Minibinder variants against a DUF427 domain-containing protein

The binder covers a surface of loops and short stretches of strand on a DUF427 domain-containing protein from Alphaproteobacteria. That surface includes two neighbouring histidines and a hydrophobic patch built around a proline and a phenylalanine. All structures and binding outcomes here are model predictions, and experiments might show otherwise.

Target sequence: MSDTPDYKITFAAEPKRMRVVFNGETIADSTKSLVLRETHHADVHYFPRADVRMDFLHRTDHHTVCPFKGTASYWNIEAGGETVENAVWSYEDPIEAVSEIKGYISFYKDRVTIL

Starting binder, 67 residues: QTELEEIQEALAELKRFAQARARKTNIPRIPGELYHFGFQLKSSGRFYVALYDPITEEMSYRPRPHQ

Backbone model:
Amino acid sequence: MSDTPDYKITFAAEPKRMRVVFNGETIADSTKSLVLRETHHADVHYFPRADVRMDFLHRTDHHTVCPFKGTASYWNIEAGGETVENAVWSYEDPIEAVSEIKGYISFYKDRVTIL
Amino acid sequence: QTELEEIQEALAELKRFAQARARKTNIPRIPGELYHFGFQLKSSGRFYVALYDPITEEMSYRPRPHQ
């Protein structure tokens, strides 16, 4: 009886303007972010890549695999003379069920300020 | 309920999901490559990552200091 239908991922549009700040620099500013809700996890905001200052982000070779979302790629943030490692992730080729966040950017909440 | 008991409950459910998904997915099984599941405790708000090996079918976890 235990199978994958009990593991849930859902998406909701975030109606609020959301900004991400690191070390005094605005890294993301969006009215079109999405909230991903997932079994056993707090809600996570995902930002359209067009609304993210990718010039502050530097891809690393770190990857993780979630069998329900796919492989996440990671970036460092470098801004204001400070660097935080692997604080940013994206599912660039996600599993179909999470195609809504293909290419979107998300941030670890304790490494940035989200407003 | 203690924090450890809540962790063990979450891990048991995540292991069940991971085992079921591993049987149904065609993601390659590479020795040493683990499935990652983030989870957050309701009692404390602390974040953890559960690590599942689809070859050995063993589950472990570690604190996630960032989230």

In the starting design, the binder's first helix sets E13 and L14 against target H40, F17 against target D6, Y7, T39 and F68, and R21 against target P67 and F68. Its first strand forms backbone hydrogen bonds with target V65 and H40, and its tail reaches target H41, Y108 and R111. Each variant is made from the running best and compared with it. Mutations are always in the binder, and target residues are identified as such.

1. How would you characterise the binding outcome of A10I? Result: Predicted binding is greatly improved. A10, on the first helix, only grazes target H40, whereas isoleucine packs against it. The larger hydrophobic side chain probably fills space beside the histidine ring that a methyl group leaves open. The tail's Q67 loses its contact with target Y108, but A10I is carried forward as the running best.

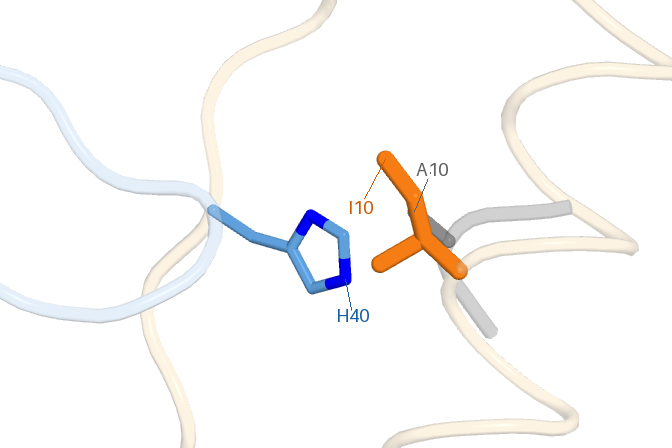
A10I beside target H40, with the old side chain in gray, the new one in orange and the target residue in blue. Throughout, dashed lines are the polar contacts of just the one model drawn; some don't hold up in repeat predictions, and the text doesn't count them.

2. Consider R21A. Does it raise, lower or preserve binding to the target? Result: It roughly preserves predicted binding. Arginine at this helix position hydrogen-bonds to the backbone of target P67 and rests against target P67 and F68. Alanine gives up the bond but still touches both residues, which suggests that the bond adds little overall. The running best is unchanged.

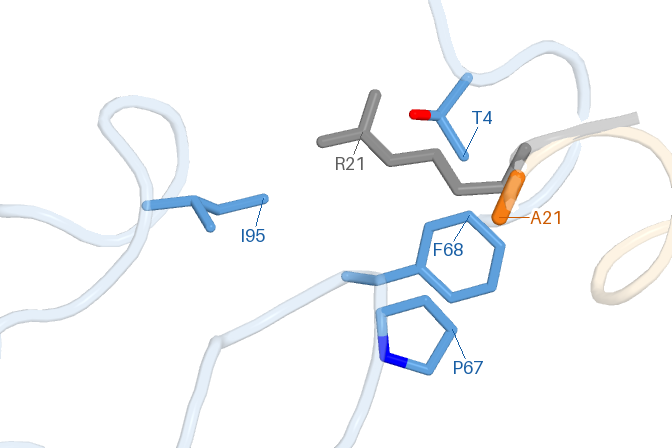
R21A with target T4, P67, F68 and I95.

3. If the R21L variant were made, would it lose its grip on the target? Result: Yes, its grip is predicted to loosen sharply. Leucine might seem a natural partner for target P67 and F68, which arginine contacts, yet the variant has no reliably modelled bound structure. Since alanine is tolerated, leucine's branched bulk is a likelier cause than the missing charge. R21 stays.

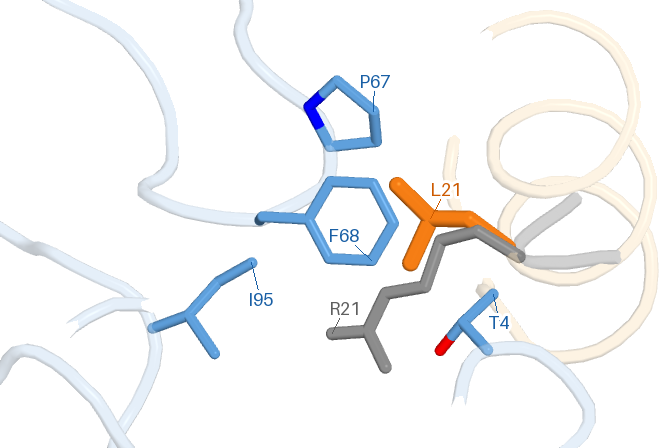
R21L overlaid on the earlier design's pose, with target T4, P67, F68 and I95.

4. What is the binding outcome of R64V? Result: Predicted binding is impaired. R64, in the tail, hydrogen-bonds to target H41, while the short, nonpolar valine makes no lasting contact. Nearby, binder P65 gains packing against target Y108 and R111, and binder H66 gains a backbone hydrogen bond with target K109. These apparently fail to make up for the arginine, and the mutation is dropped.

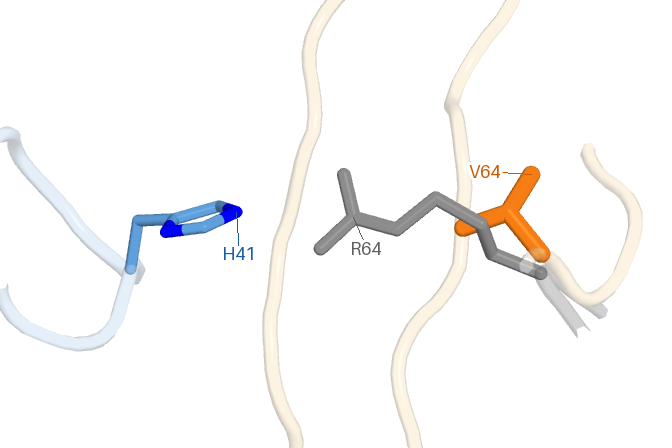
R64V with target H41.

5. Consider E13N/R21Y. Does the pair raise, lower or preserve binding? Result: It lowers predicted binding by a wide margin. E13 hydrogen-bonds to target H40, which the shorter, neutral asparagine hardly reaches. Tyrosine at 21 still touches target P67 but loses the backbone bond and the contact with target F68, and binder F37 parts from target Y7. Either mutation could be responsible, and neither is kept.

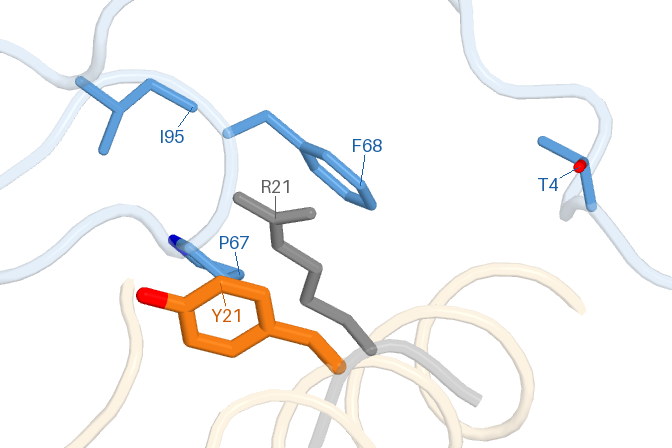
R21Y with target T4, P67, F68 and I95.

6. Would the A20M/E33Q variant lose its grip on the target? Result: No, its predicted grip stays about the same. A20, on the helix, brushes target D3, and methionine finds no stable partner despite its length. Loop residue 33 lies against target V65 as either glutamate or glutamine, so that contact seems not to need a charge. Binder I27 picks up a contact with target P67, but the running best stands.

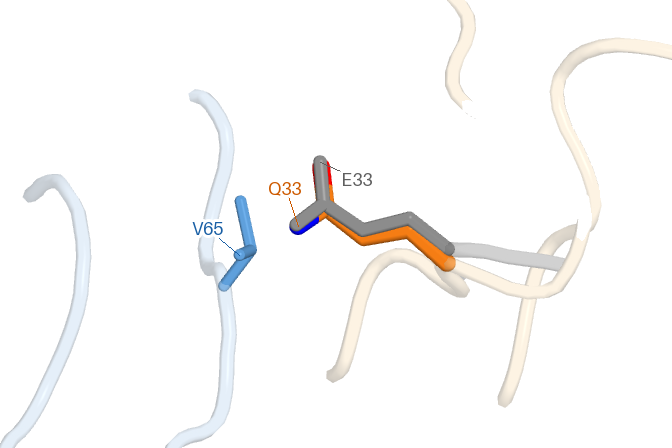
E33Q with target V65.

7. How would you describe the effect of R21I on binding? Result: Predicted binding is severely impaired. The variant cannot be placed on the target with confidence, so there are no new contacts to compare with those of arginine at target P67 and F68. As with leucine, a branched hydrophobic side chain may fit poorly where a flexible arginine or a small alanine can settle. The mutation is set aside.

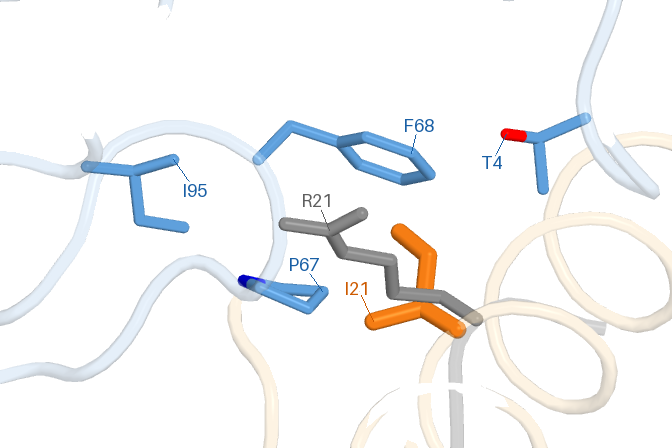
R21I overlaid on the earlier design's pose, with target T4, P67, F68 and I95.

8. Take R21V/K24L. Does it raise, lower or preserve binding? Result: It lowers computed binding steeply. The helix loses two positive side chains, R21 from beside target P67 and F68, and K24 from beside the acidic target D3. No dependable complex emerges. Valine may share the difficulty of leucine and isoleucine at 21, but its effect cannot be separated from that of K24L. Both are discarded.

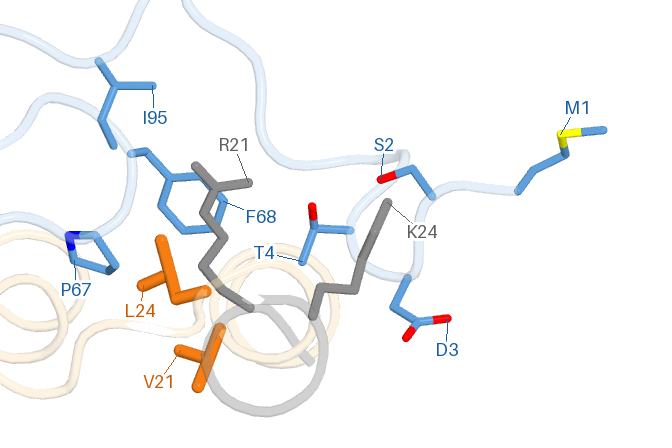
R21V/K24L overlaid on the earlier design's pose, with target residues including D3, P67 and F68.

9. If R21F/H66L were made, would the binder lose its grip? Result: Yes, a much looser grip is expected. A rigid ring replaces the arginine facing target P67 and F68, and leucine replaces a tail histidine that only skims target D110. The bound arrangement becomes uncertain. The earlier single mutations make position 21 the stronger suspect, though this pair does not isolate it. The running best remains the A10I design.

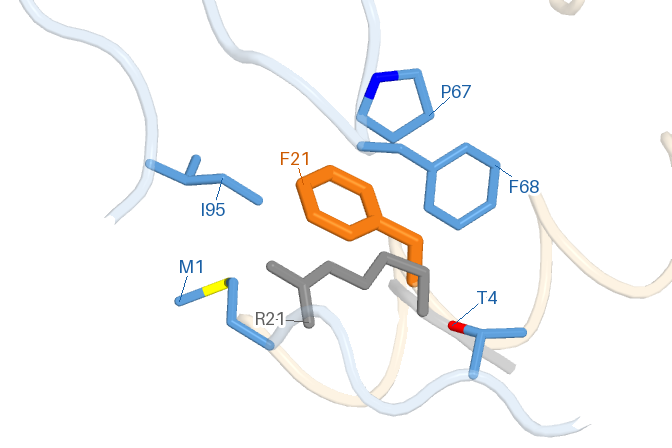
R21F with target M1, T4, P67, F68 and I95.

10. What binding outcome follows from R21Y/K24M? Result: Predicted binding is heavily impaired. R21 contacts target P67 and F68, and K24 contacts target D3, but their uncharged replacements leave no trustworthy structure to inspect. Both variants with tyrosine at 21 fare badly, which hints that the ring is unwelcome, although each carries a second mutation. This pair is not retained.

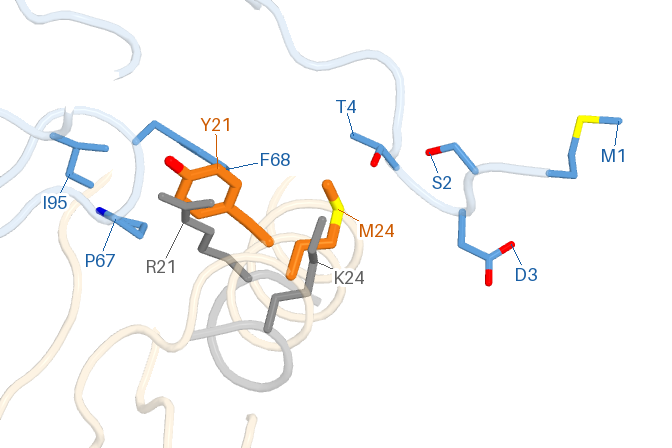
R21Y/K24M with target residues including D3, P67, F68 and I95.

11. Consider I10T/F39L. Does it raise, lower or preserve binding? Result: It greatly lowers predicted binding. I10 on the helix and F39 on the first strand both press against target H40. Threonine is smaller and more polar than isoleucine, and leucine lacks the aromatic face of phenylalanine. Poorer packing around the histidine is a plausible cause, but no reliable complex is available to show it. I10 and F39 stay.

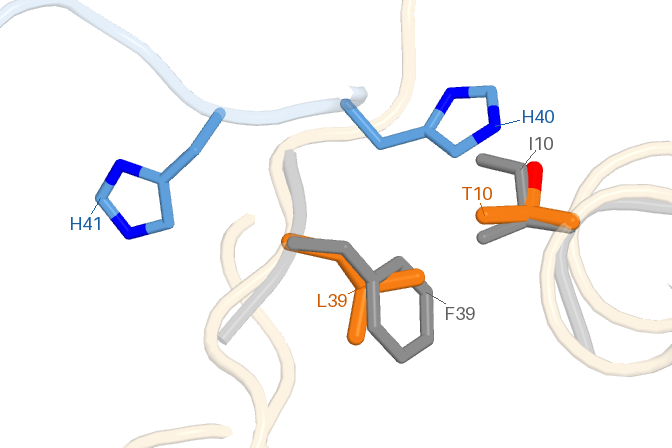
I10T/F39L overlaid on the earlier design's pose, with target H40 and H41.

12. Would the F37V variant lose its grip on the target? Result: No, its grip is predicted to tighten. On the first strand, valine touches target Y7, P67 and F68 just as phenylalanine does, so these contacts alone do not explain the gain. Valine favors strand geometry and may fit the space more comfortably. Elsewhere, R21 gains packing against target D3, and E33 leaves target V65. The running best is now A10I/F37V.

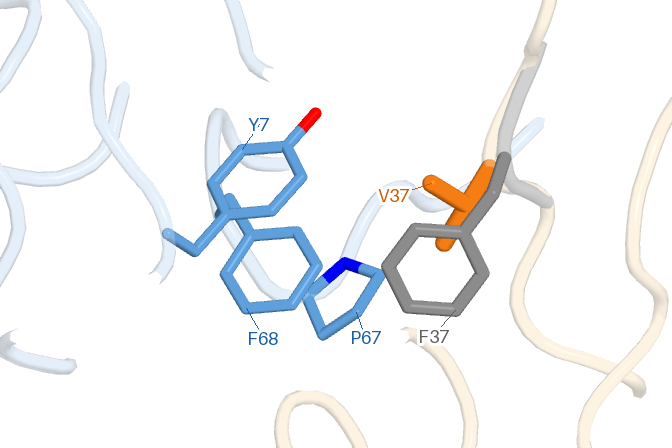
F37V with target Y7, P67 and F68.

13. How would you characterise binding after G38Q? Result: Predicted binding is essentially unchanged. This strand glycine lightly touches target H40 and H41, and glutamine adds only a glancing contact with target Y108. Meanwhile, R21 loses its packing and salt bridge with target D3, and binder F47 loses contact with target A42. There seems to be room for a side chain here, but glutamine brings no net benefit and is not adopted.

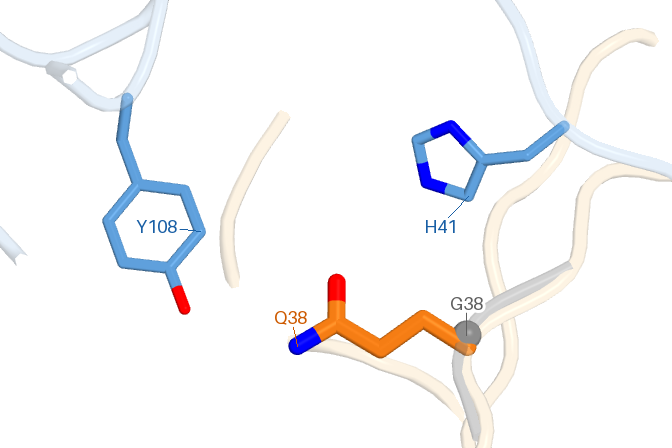
G38Q with target H41 and Y108.

14. Consider A18F. Does it raise, lower or preserve binding? Result: It lowers modelled binding drastically. A18, on the helix, scarcely meets target P67 and F68, while phenylalanine packs against both. E33 also regains target V65, but F17 loses target T4, and R21 loses its packing and salt bridge with target D3. The large ring may crowd the helix out of its preferred position, so added contact need not mean a better fit. The mutation is dropped.

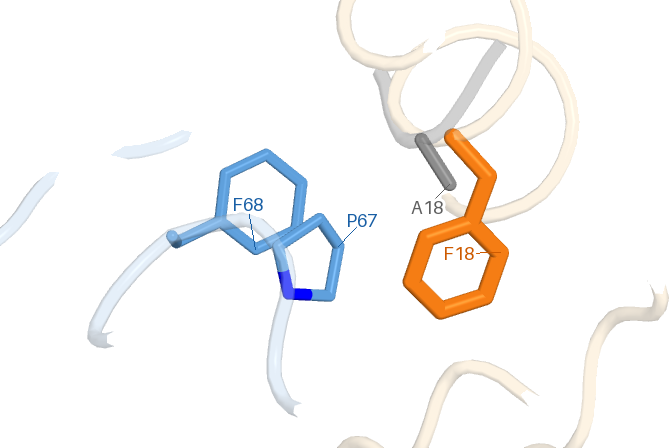
A18F with target P67 and F68.

15. If A18E/R64H were made, would the binder lose its grip? Result: Yes, its predicted grip is far weaker. Glutamate brings a negative charge toward the nonpolar target P67 and F68, and histidine shortens the side chain that hydrogen-bonds to target H41. Either could be costly, but without a dependable bound structure or a test of each alone, the cause stays open. Neither is carried forward.

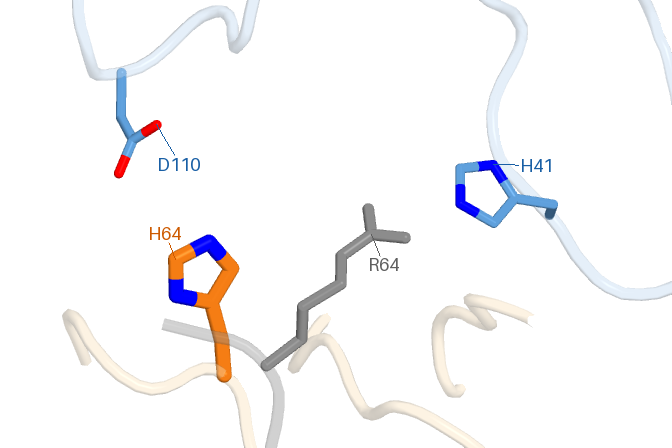
R64H overlaid on the earlier design's pose, with target H41 and D110.

16. What is the binding outcome of R21A, this time made in A10I/F37V? Result: Predicted binding is about the same. Here arginine has a salt bridge to target D3 as well as its hydrogen bond to the backbone of target P67. Alanine loses both and keeps the packing against target P67 and F68, while F17 slips away from target T4. The polar contacts of R21 again look dispensable, and the running best holds.

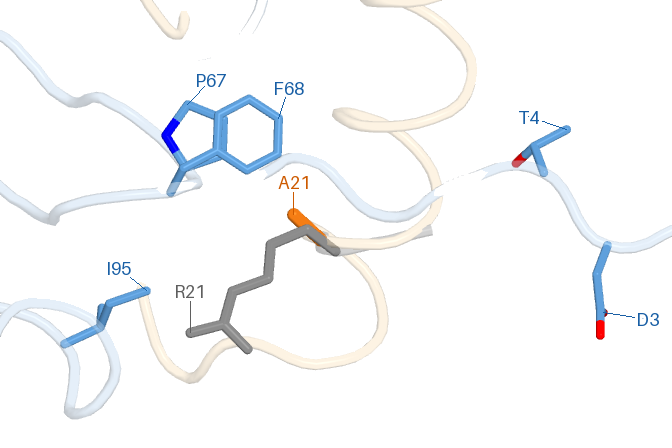
R21A with target D3, T4, P67, F68 and I95.

17. Take F17Y. Does it raise, lower or preserve binding? Result: It more or less preserves predicted binding. Tyrosine keeps this helix position against target D6, Y7 and F68, though it no longer meets target T4. Binder Q67 gains contacts with target H41 and Y108, and R21 stops packing against target D3. The shared aromatic ring probably does the work, with little help from the hydroxyl. F17 is retained.

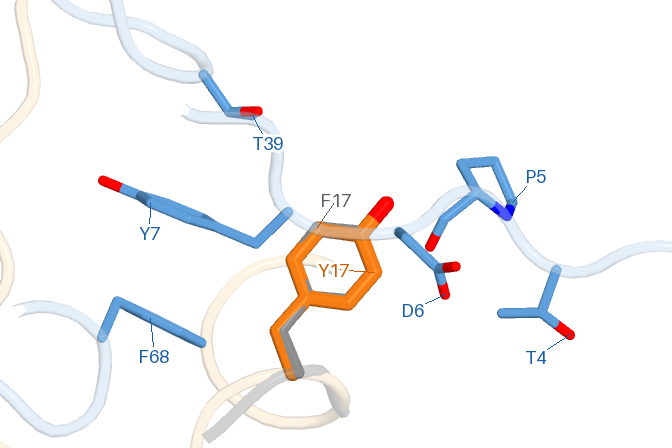
F17Y with target T4, P5, D6, Y7, T39 and F68.

18. Would the A18I/T25N variant lose its grip on the target? Result: No, a tighter grip is predicted. Isoleucine packs against target P67 and F68, which alanine hardly reaches, perhaps without the crowding suspected for phenylalanine. Further along the helix, T25 has no steady partner, whereas asparagine hydrogen-bonds to the backbone of target P67 and touches target I95. R21 gives up its own bond to that backbone and its contacts with target D3. F17 gains target P5, and the tail gains packing on target Y108 and a backbone bond with target K109. Neither mutation can be credited alone, and both are kept.

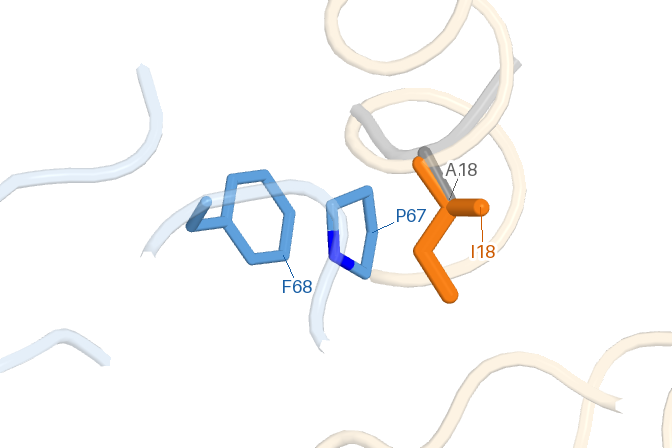
A18I with target P67 and F68.

The best design overall is A10I/A18I/T25N/F37V. Its interface is modelled with confidence, and it is predicted to bind far better than the starting design.

Final sequence: QTELEEIQEILAELKRFIQARARKNNIPRIPGELYHVGFQLKSSGRFYVALYDPITEEMSYRPRPHQ

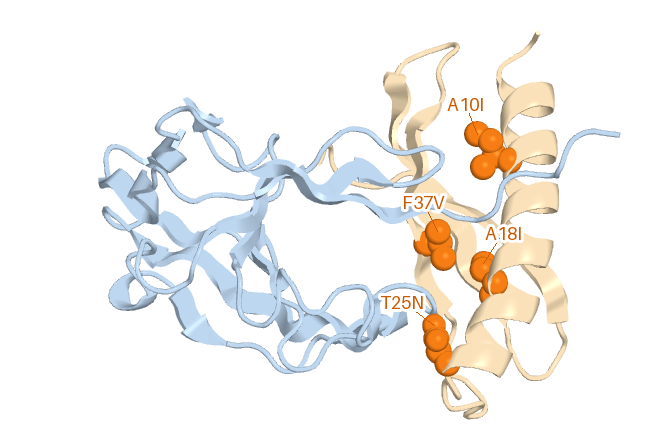
The whole final complex, with the target in pale blue, the binder in pale orange and the side chains that differ from the start as orange spheres.

The predictions favor a binder that surrounds target H40. Isoleucine at binder position 10 gives the clearest single gain, joining the aromatic F39 and a hydrogen bond from E13. The first strand is anchored by backbone bonds from binder H36 to target V65 and from binder Q40 to target H40, while binder F47 covers target H41 and A42. In the tail, arginine is preferred to valine at 64, although its bond to target H41 is not among the final design's contacts.

Around target P67 and F68, the predictions favor side chains of well-matched size: valine over phenylalanine at 37, and isoleucine at 18 together with a hydrogen-bonding asparagine at 25. At 17, either phenylalanine or tyrosine serves against target Y7 and F68, and position 21 accepts arginine or alanine. The clearest things to avoid are phenylalanine at 18 and leucine or isoleucine at 21. On the less direct evidence of paired mutations, the predictions also disfavor valine or an aromatic ring at 21, glutamate at 18, and smaller side chains around target H40.